# Mutations in a nanobody modelled against an anti-sigma regulatory factor

The target is an anti-sigma regulatory factor from the bacterial family Nocardiaceae, and the binder is a nanobody (VHH) of 118 residues.

Target sequence: MTERNADHRAVDPARWTHHGHADPSSATILRRRVRRWAASFDVTEDLVDAIELATYEALANVVEHAYTTSDEPGIMTLTAVREDSTITITVVDAGIWKPPDPTPHRRHGLDLAAAVSDHLDLDHSAVGTVVSMTWALD

Starting binder sequence: QVQLVESGGGMVQPGGSLRLSCAASGFTVDEYIMSWVRRAPGKGPEWVSTIYSGEDLTNYADSVKGRFTISRDNAKNTLYLQMNSLKPEDTALYYCAAISPDSVLKHWGQGTQVTVSS

Predicted starting complex, target first:
């Protein structure tokens, strides 16, 4: 063991949270951070791809909504959790509440996120939208 | 178990001030995303303000920017809303909410009434 030195940058912990403006550049940075974090576990590349794709679709959905009712971008929160044999990504849009559009909300990004995650939970309320996506690692 | 109890509401004249409190138990207020939401008579709920976990990062509805200030006191485990320059349209039942950053679970208080009238 003394013959190998591992000079690694510290990886994100099993649980981390990021708050920031809901803009496209932040969504790209967070997508890449989540991919790197997921890849740090002993999981398949297909699972890492699924997590990155679902995460980006959820972030893109928040960014789209952040510009509909205000001149200033809202704040989005991403929480990543590895716990037991699951990975959970939660994205919170705590922006300005708007009344429901009588036309159903378009779900193209969330439809894809649901298709590539084991579970997707959605809560839509006065404090914003929460999307929670879960993968079993077994 | 998470519990949230709001207080500090009352009647005030236009231009007046009030400070609302939300006492939390079962968690620390700096662990959750904390929000104020209000419900005016005959209206649906309206988001007012949010303070984010672990930071001074805050956000406000356009209708209250510059007049309201959200803050927390971790030692007292309490969330505050300082409301200045109050207007009749601020009349509402004000709720505090705790949003888990890692699940869809949310916790709500029972609300405290604010009435602004001349």
């Amino acid at each position: 063991m003394t013959e190998r030195n591992a000079d690694h940058r510290a990886v994100d912990p099993a649980r981390w949270t990021h708050h920031g403006h809901a803009d496209p550049s932040s969504a790209t940075i967070l997508r890449r951070r989540v991919r790197r974090w997921a890849a740090s576990f002993d999981v398949t590349e297909d699972l890492v791809d699924a997590i990155e794709l679902a995460t980006y679709e959820a972030l893109a959905n928040v960014v789209e909504h952040a510009y509909t009712t205000s001149d200033e971008p809202g704040i989005m929160t991403l929480t990543a959790v590895r716990e037991d044999s699951t990975i959970t990504i939660t994205v919170v849009d705590a922006g300005i509440w708007k009344p429901p559009d009588p036309t159903p909300h378009r779900r193209h990004g969330l439809d894809l996120a649901a298709a590539v995650s084991d579970h997707l939970d959605l809560d839509h309320s006065a404090v914003g939208t929460v999307v929670s996506m879960t993968w079993a690692l077994d | 178990q998470v519990q949230l109890v709001e207080s500090g509401g009352g009647m005030v004249q236009p231009g007046g001030s009030l400070r609302l409190s939300c006492a939390a138990s079962g968690f620390t207020v700096d662990e959750y995303i904390m929000s104020w939401v209000r419900r005016a008579p005959g209206k649906g709920p309206e988001w007012v303000s949010t303070i984010y976990s672990g930071e001074d990062l805050t956000n406000y509805a356009d209708s209250v920017k510059g007049r309201f200030t959200i803050s927390r006191d971790n030692a007292k485990n309490t969330l505050y809303l300082q409301m200045n320059s109050l207007k009749p349209e601020d009349t509402a039942l004000y709720y505090c909410a705790a949003i888990s950053p890692d699940s869809v679970l949310k916790h709500w208080g029972q609300g405290t009434q604010v009435t602004v009238s001349s």

The site considered here is a face of β-strands and adjoining loops. The strands present nonpolar side chains (Ile75, Val81, Val92, Val130) among polar and charged ones (Arg15, His19, Thr77, Thr79, Thr90, Asp123), and the loops contribute Glu72, Gly95 and Ser125 through Gly128.

All structures are computed, and each effect on binding is a judgement of the predicted interface, not a measurement. Numbering is sequential along each chain and follows no antibody scheme. Each mutant is made from and compared with the baseline, the best design so far.

## The binder's three CDR loops

The starting design has no reliable placement on the target, so its residues have no assignable partners. The first mutant changes binder Ser35 to Phe in CDR1 and Asn59 to Ile in CDR2. Its predicted grip on the target is looser than before. Both mutations replace polar side chains with hydrophobic ones, but the placement stays uncertain and neither can be singled out.

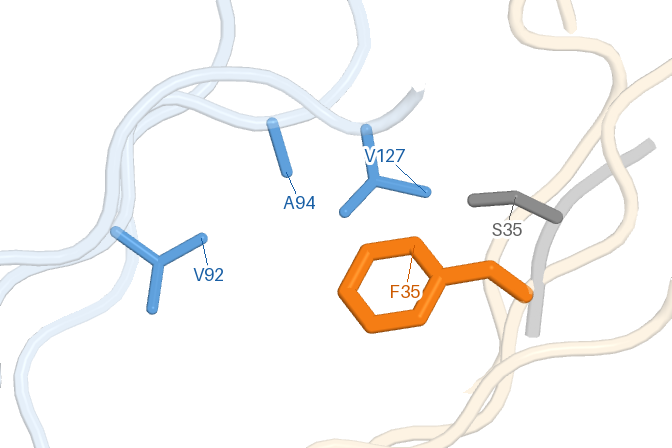
Ser35 to Phe, with the old side chain in gray, the new one in orange, and target Val92, Ala94 and Val127 in blue. Here and below, any dashes link polar atoms that lie close in one sampled model; the text counts only contacts that most of the models share.

Pro101 to Asp exchanges a rigid CDR3 residue for a more flexible, acidic one. All told, this mutant is predicted to bind more weakly. Proline may help to shape the loop, although no dependable contacts support that inference.

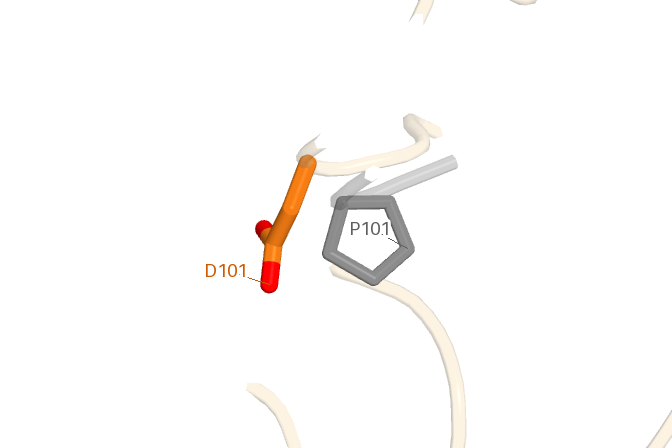
Pro101 to Asp, with no target residue close enough to be drawn.

Ser100 to Pro removes a hydroxyl and restricts the backbone one position earlier in CDR3. Should this mutation be made, recognition of the target is expected to deteriorate. The binding mode remains unresolved, so an unsuitable bend from consecutive prolines is only a possibility.

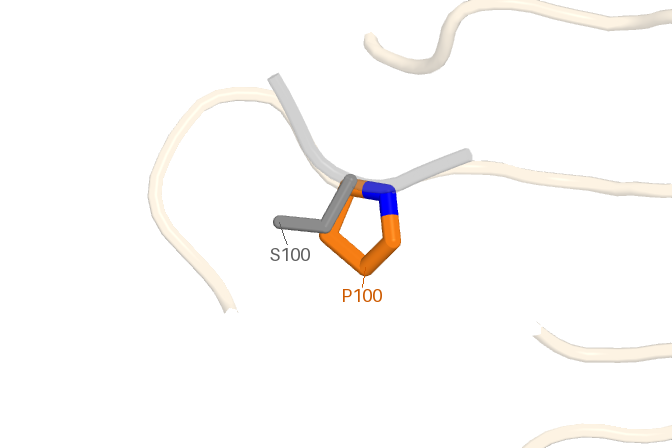
Ser100 to Pro, with no target residue within drawing range.

Ile33 to Leu shifts a side-chain branch in CDR1, and the accompanying Glu55 to Thr removes a negative charge from CDR2. The mutant is modelled as a worse binder than the baseline. It has no settled orientation from which to explain the loss.

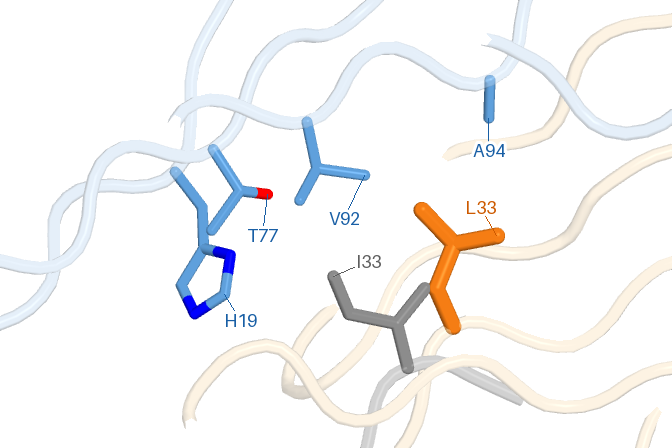
Ile33 to Leu, with target His19, Thr77, Val92 and Ala94.

In CDR2, Tyr52 to Leu and Ser53 to Glu remove an aromatic ring and add an acid beside it. The pair leaves the nanobody a weaker predicted binder. Either change could be responsible, and the complex is too uncertain to distinguish them.

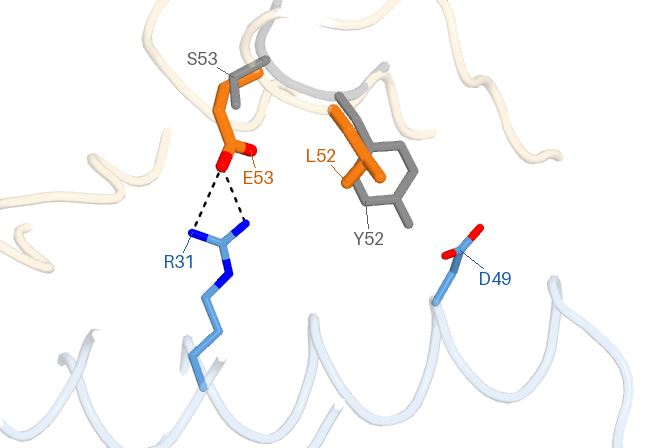
Tyr52 to Leu and Ser53 to Glu, with target Arg31 and Asp49.

Ile33 to Asn makes a CDR1 position polar, while Thr50 to Val makes a CDR2 position nonpolar. The computed hold on the target is looser than the baseline's. No trustworthy contacts emerge to account for the difference.

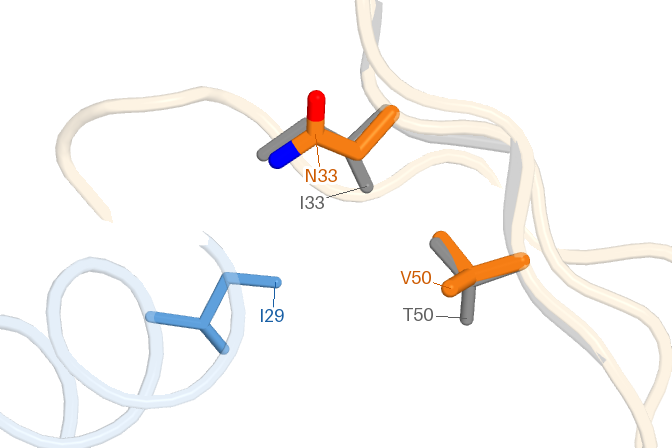
Ile33 to Asn and Thr50 to Val, with target Ile29.

Tyr32 to Leu in CDR1 is combined with Lys106 to Arg in CDR3. Overall, the mutant binds more weakly in the prediction, again without a defined placement. Since the positive charge is retained, the cost may lie in the bulkier arginine or the missing tyrosine ring.

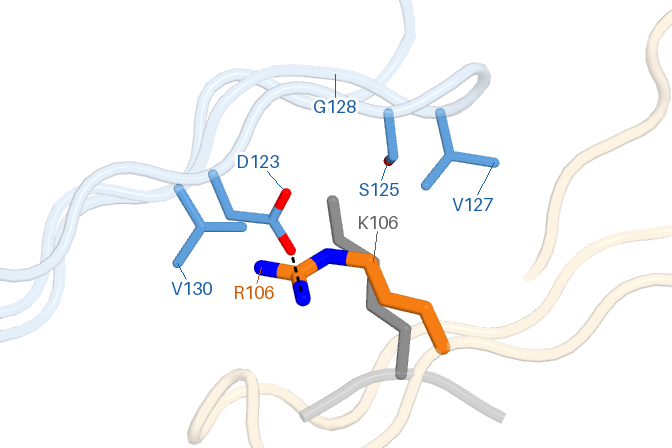
Lys106 to Arg, with target Asp123, Ser125, Val127, Gly128 and Val130.

Ser53 to Leu, made alone, replaces a small polar CDR2 residue with a larger hydrophobic one. With this mutation, recognition is expected to decline. Contacts remain uncertain, but this result and the earlier glutamate mutant are both consistent with a preference for a small side chain here.

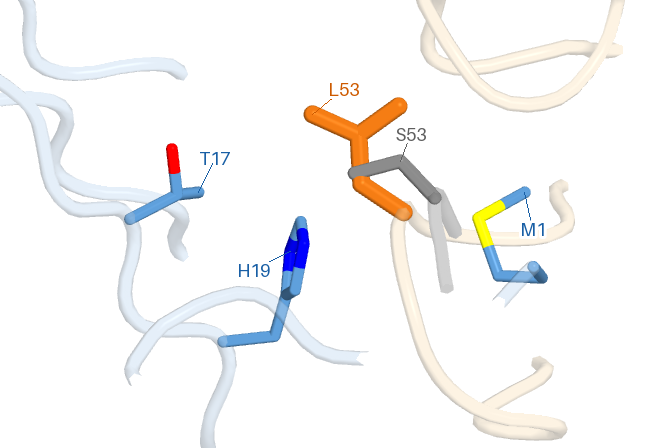
Ser53 to Leu, with target Met1, Thr17 and His19.

Ile33 to Arg puts a long, positively charged side chain into CDR1. This mutant is predicted to be a poorer binder than the baseline and has no reliable orientation. Isoleucine's shape and hydrophobicity may both matter, although only arginine among its replacements is tested alone.

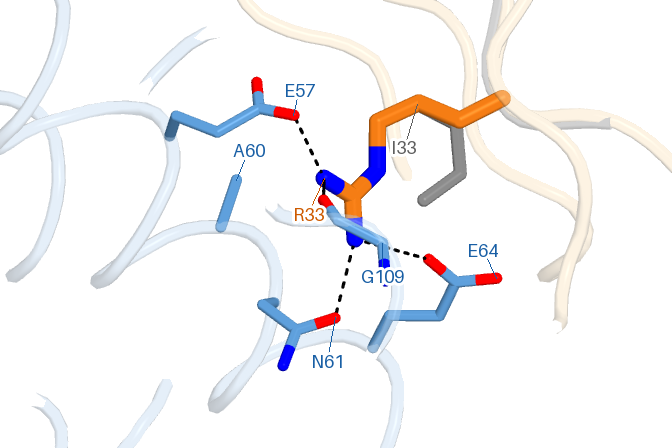
Ile33 to Arg, with target Glu57, Ala60, Asn61 and Glu64.

Pro101 to Asp with Lys106 to Pro relocates the proline of CDR3 and makes the loop more negative. These mutations leave a weaker binder by computation. Altered loop shape or charge could contribute, but the poorly defined complex settles neither.

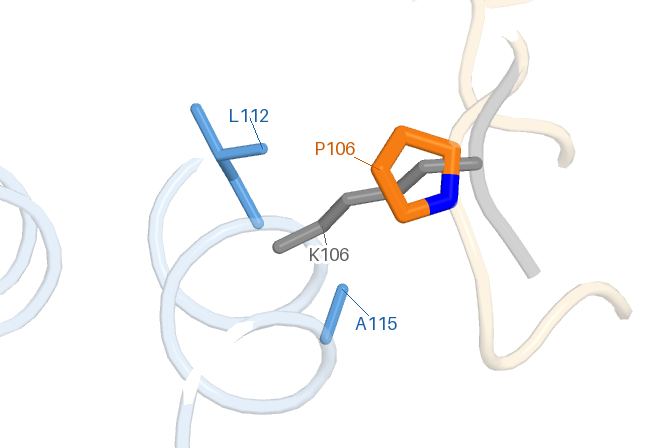
Lys106 to Pro, with target Leu112 and Ala115.

## Binder position 102 and CDR2

Ser53 to Pro constrains CDR2, and Asp102 to Lys reverses a charge in CDR3; neither original residue has an assignable partner. The mutant's predicted grip is looser than before. No dependable contacts explain this, and the starting design is still the baseline.

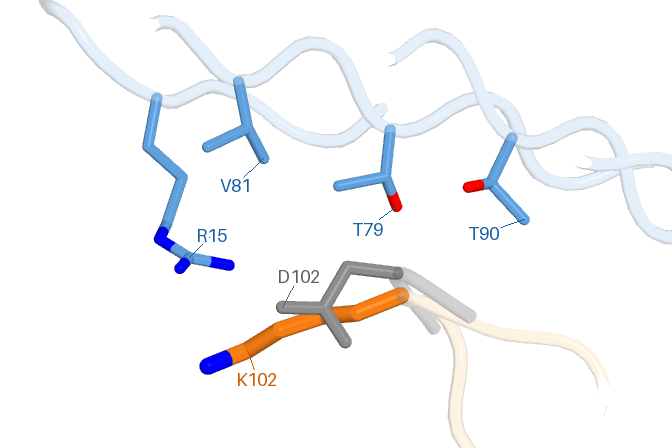
Asp102 to Lys, with target Arg15, Thr79, Val81 and Thr90.

Asp102 to Glu keeps the charge of that binder residue and lengthens it by one methylene group. All told, the mutant is predicted to bind more strongly, and it becomes the baseline. The nanobody now takes a well-defined position, in which Glu102 forms a salt bridge with target Arg15, rests against Thr79 and Val81, and makes a backbone hydrogen bond to Thr90. The extra length plausibly lets the carboxylate reach the arginine while the aliphatic stem lies along the strands.

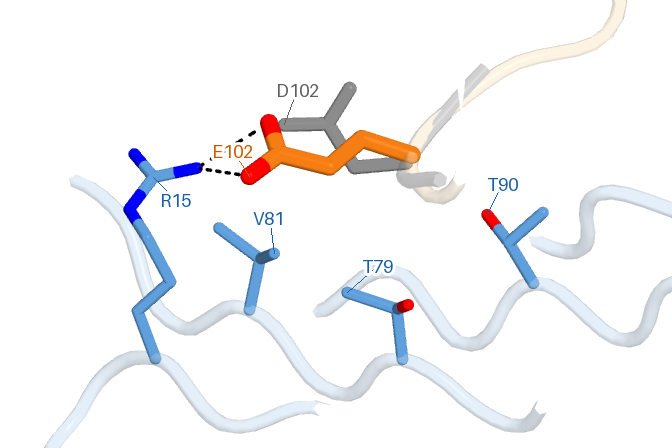
Asp102 to Glu, with target Arg15, Thr79, Val81 and Thr90.

Tyr52 to Thr and Leu57 to Gly shrink two CDR2 residues. In the baseline, Tyr52 lies against target His19 and Ile75 and hydrogen-bonds to the Ala94 backbone, while Leu57 also covers Ile75. Should both mutations be made, recognition is expected to deteriorate sharply. The defined placement is lost, probably because threonine and glycine are too small to cover this patch, though their separate effects are unknown.

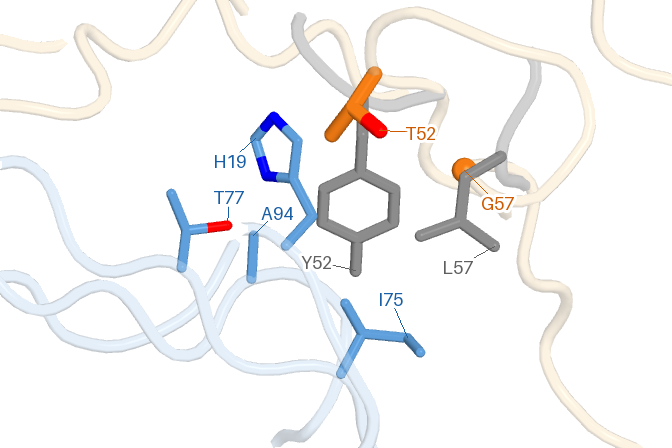
Tyr52 to Thr and Leu57 to Gly, with target His19, Ile75, Thr77 and Ala94.

Asn59 to Tyr and Glu102 to Tyr add two aromatic rings to the binder. Asn59 only grazes target Glu72 through Ile75 and Gly95, whereas Glu102 holds the Arg15 salt bridge and its neighbouring contacts. The mutant is modelled as a far worse binder than the baseline and can no longer be placed reliably. Loss of the charge pair is a likely cause, but added bulk at position 59 may contribute.

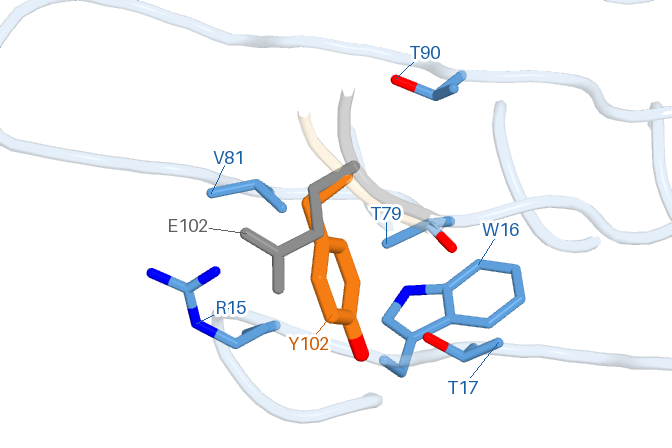
Glu102 to Tyr, with target Arg15, Trp16, Thr17, Thr79, Val81 and Thr90.

## The later CDR3 residues and the interface rim

Val104 to Gly removes a CDR3 side chain that sits against target Asp121, Leu122, Asp123 and Val130. The mutation leaves the nanobody a stronger predicted binder and is carried forward with Glu102. Gly104 only brushes target Thr90 and Val130, but binder Ile99 gains packing against Val92, and binder Lys106 against Val130. A smaller, more flexible residue may allow its neighbours to settle onto these valines, outweighing its own lost contacts.

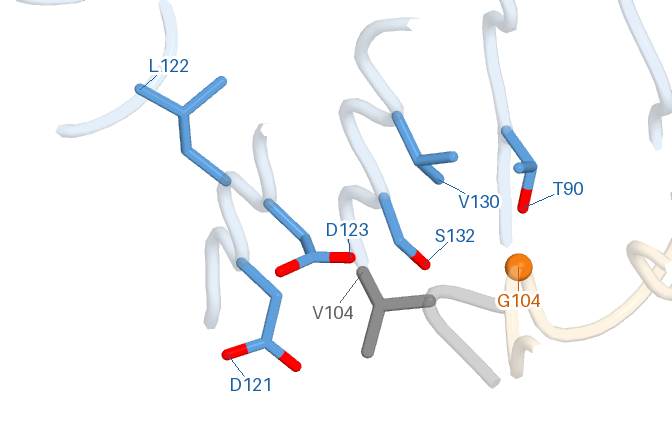
Val104 to Gly, with target Thr90, Asp121, Leu122, Asp123 and Val130.

Thr58 to Leu enlarges a CDR2 residue that has only marginal contact with target Glu72. The computed grip is looser than before, so threonine stays. Leu58 scarcely reaches target Ile75, and although binder Leu57 gains contact with His19, binder Lys106 loses its packing against Asp123 and Val130. This suggests that a shift at CDR2 comes at the expense of CDR3.

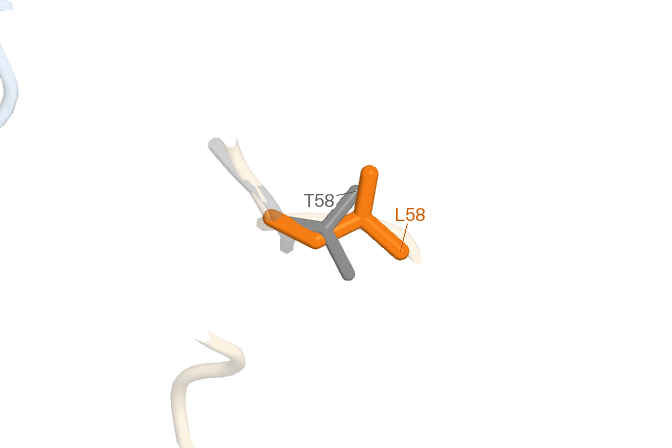
Thr58 to Leu, with no target residue near enough to appear.

Asp30 to Tyr in CDR1 and Leu105 to Thr in CDR3 alter residues with no persistent target contact. Taken together, they are predicted to strengthen binding, and both enter the baseline. Neither new residue engages the target steadily, so the contacts do not explain the gain, and neither mutation can be credited alone.

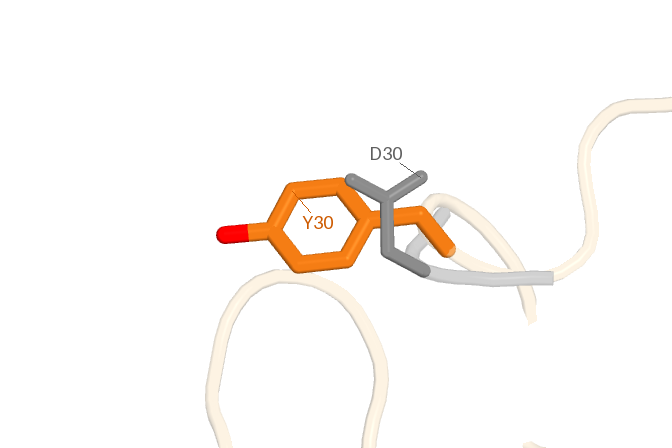
Asp30 to Tyr, with no target residue within drawing range.

Ser103 to Thr adds a methyl group to a CDR3 residue that lightly touches target Thr90 and Ser132. Should it be made, recognition is expected to continue essentially unaltered, and the baseline keeps serine. Threonine makes the same light contacts, which may explain the tolerance. Elsewhere, binder Asp62 approaches the like-charged target Asp71 without an evident net cost.

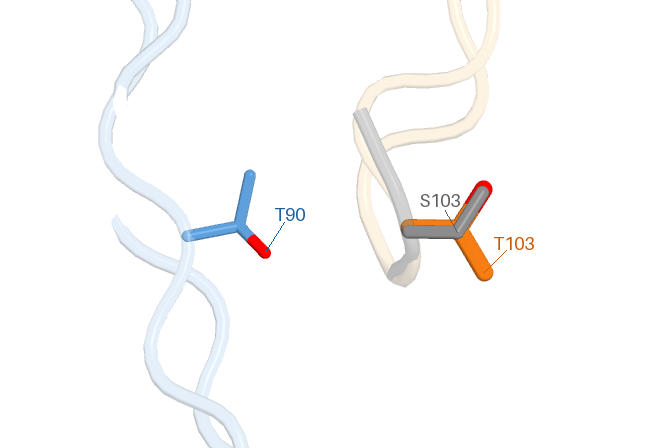
Ser103 to Thr, with target Thr90.

## The interface as a whole

The best design carries Asp30 to Tyr, Asp102 to Glu, Val104 to Gly and Leu105 to Thr. It is predicted to bind far better than the starting design, and its interface is modelled with confidence.

Final binder sequence: QVQLVESGGGMVQPGGSLRLSCAASGFTVYEYIMSWVRRAPGKGPEWVSTIYSGEDLTNYADSVKGRFTISRDNAKNTLYLQMNSLKPEDTALYYCAAISPESGTKHWGQGTQVTVSS

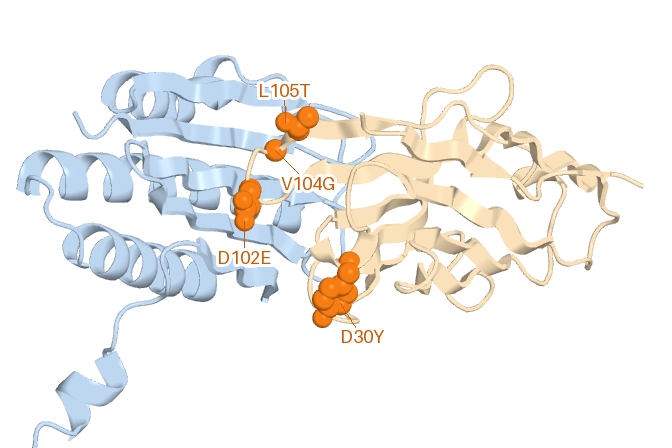
The whole final complex, with the target in pale blue, the binder in pale orange and the side chains that differ from the start as orange spheres.

In CDR3, the predictions favor long charged side chains that combine a salt bridge with packing. Binder Glu102 pairs with target Arg15 and is preferred to the shorter aspartate. Binder Lys106 pairs with target Asp123, hydrogen-bonds to Ser125 and the backbones of Asp123 and Gly128, and lies against Val127 and Val130. Hydrophobic binder Ile99 covers target Val92, Val127 and Val130, and glycine is preferred to valine at binder position 104.

Around target His19 and Ile75, the favored design uses aromatic Tyr52, aliphatic Ile33 and Leu57, the side chain of Glu55, and a small Ser53 that hydrogen-bonds to the histidine. The binder framework meets the target loops, with Val37 and Pro45 against Ala126, Trp47 against Gly95, Trp108 against Val127, and Lys65 paired with Glu72.

Single mutations argue against arginine at binder position 33, leucine at 53 or 58, proline at 100 and aspartate at 101. The predictions weigh most heavily against shrinking Tyr52 and Leu57 together, and against placing tyrosines at both 59 and 102.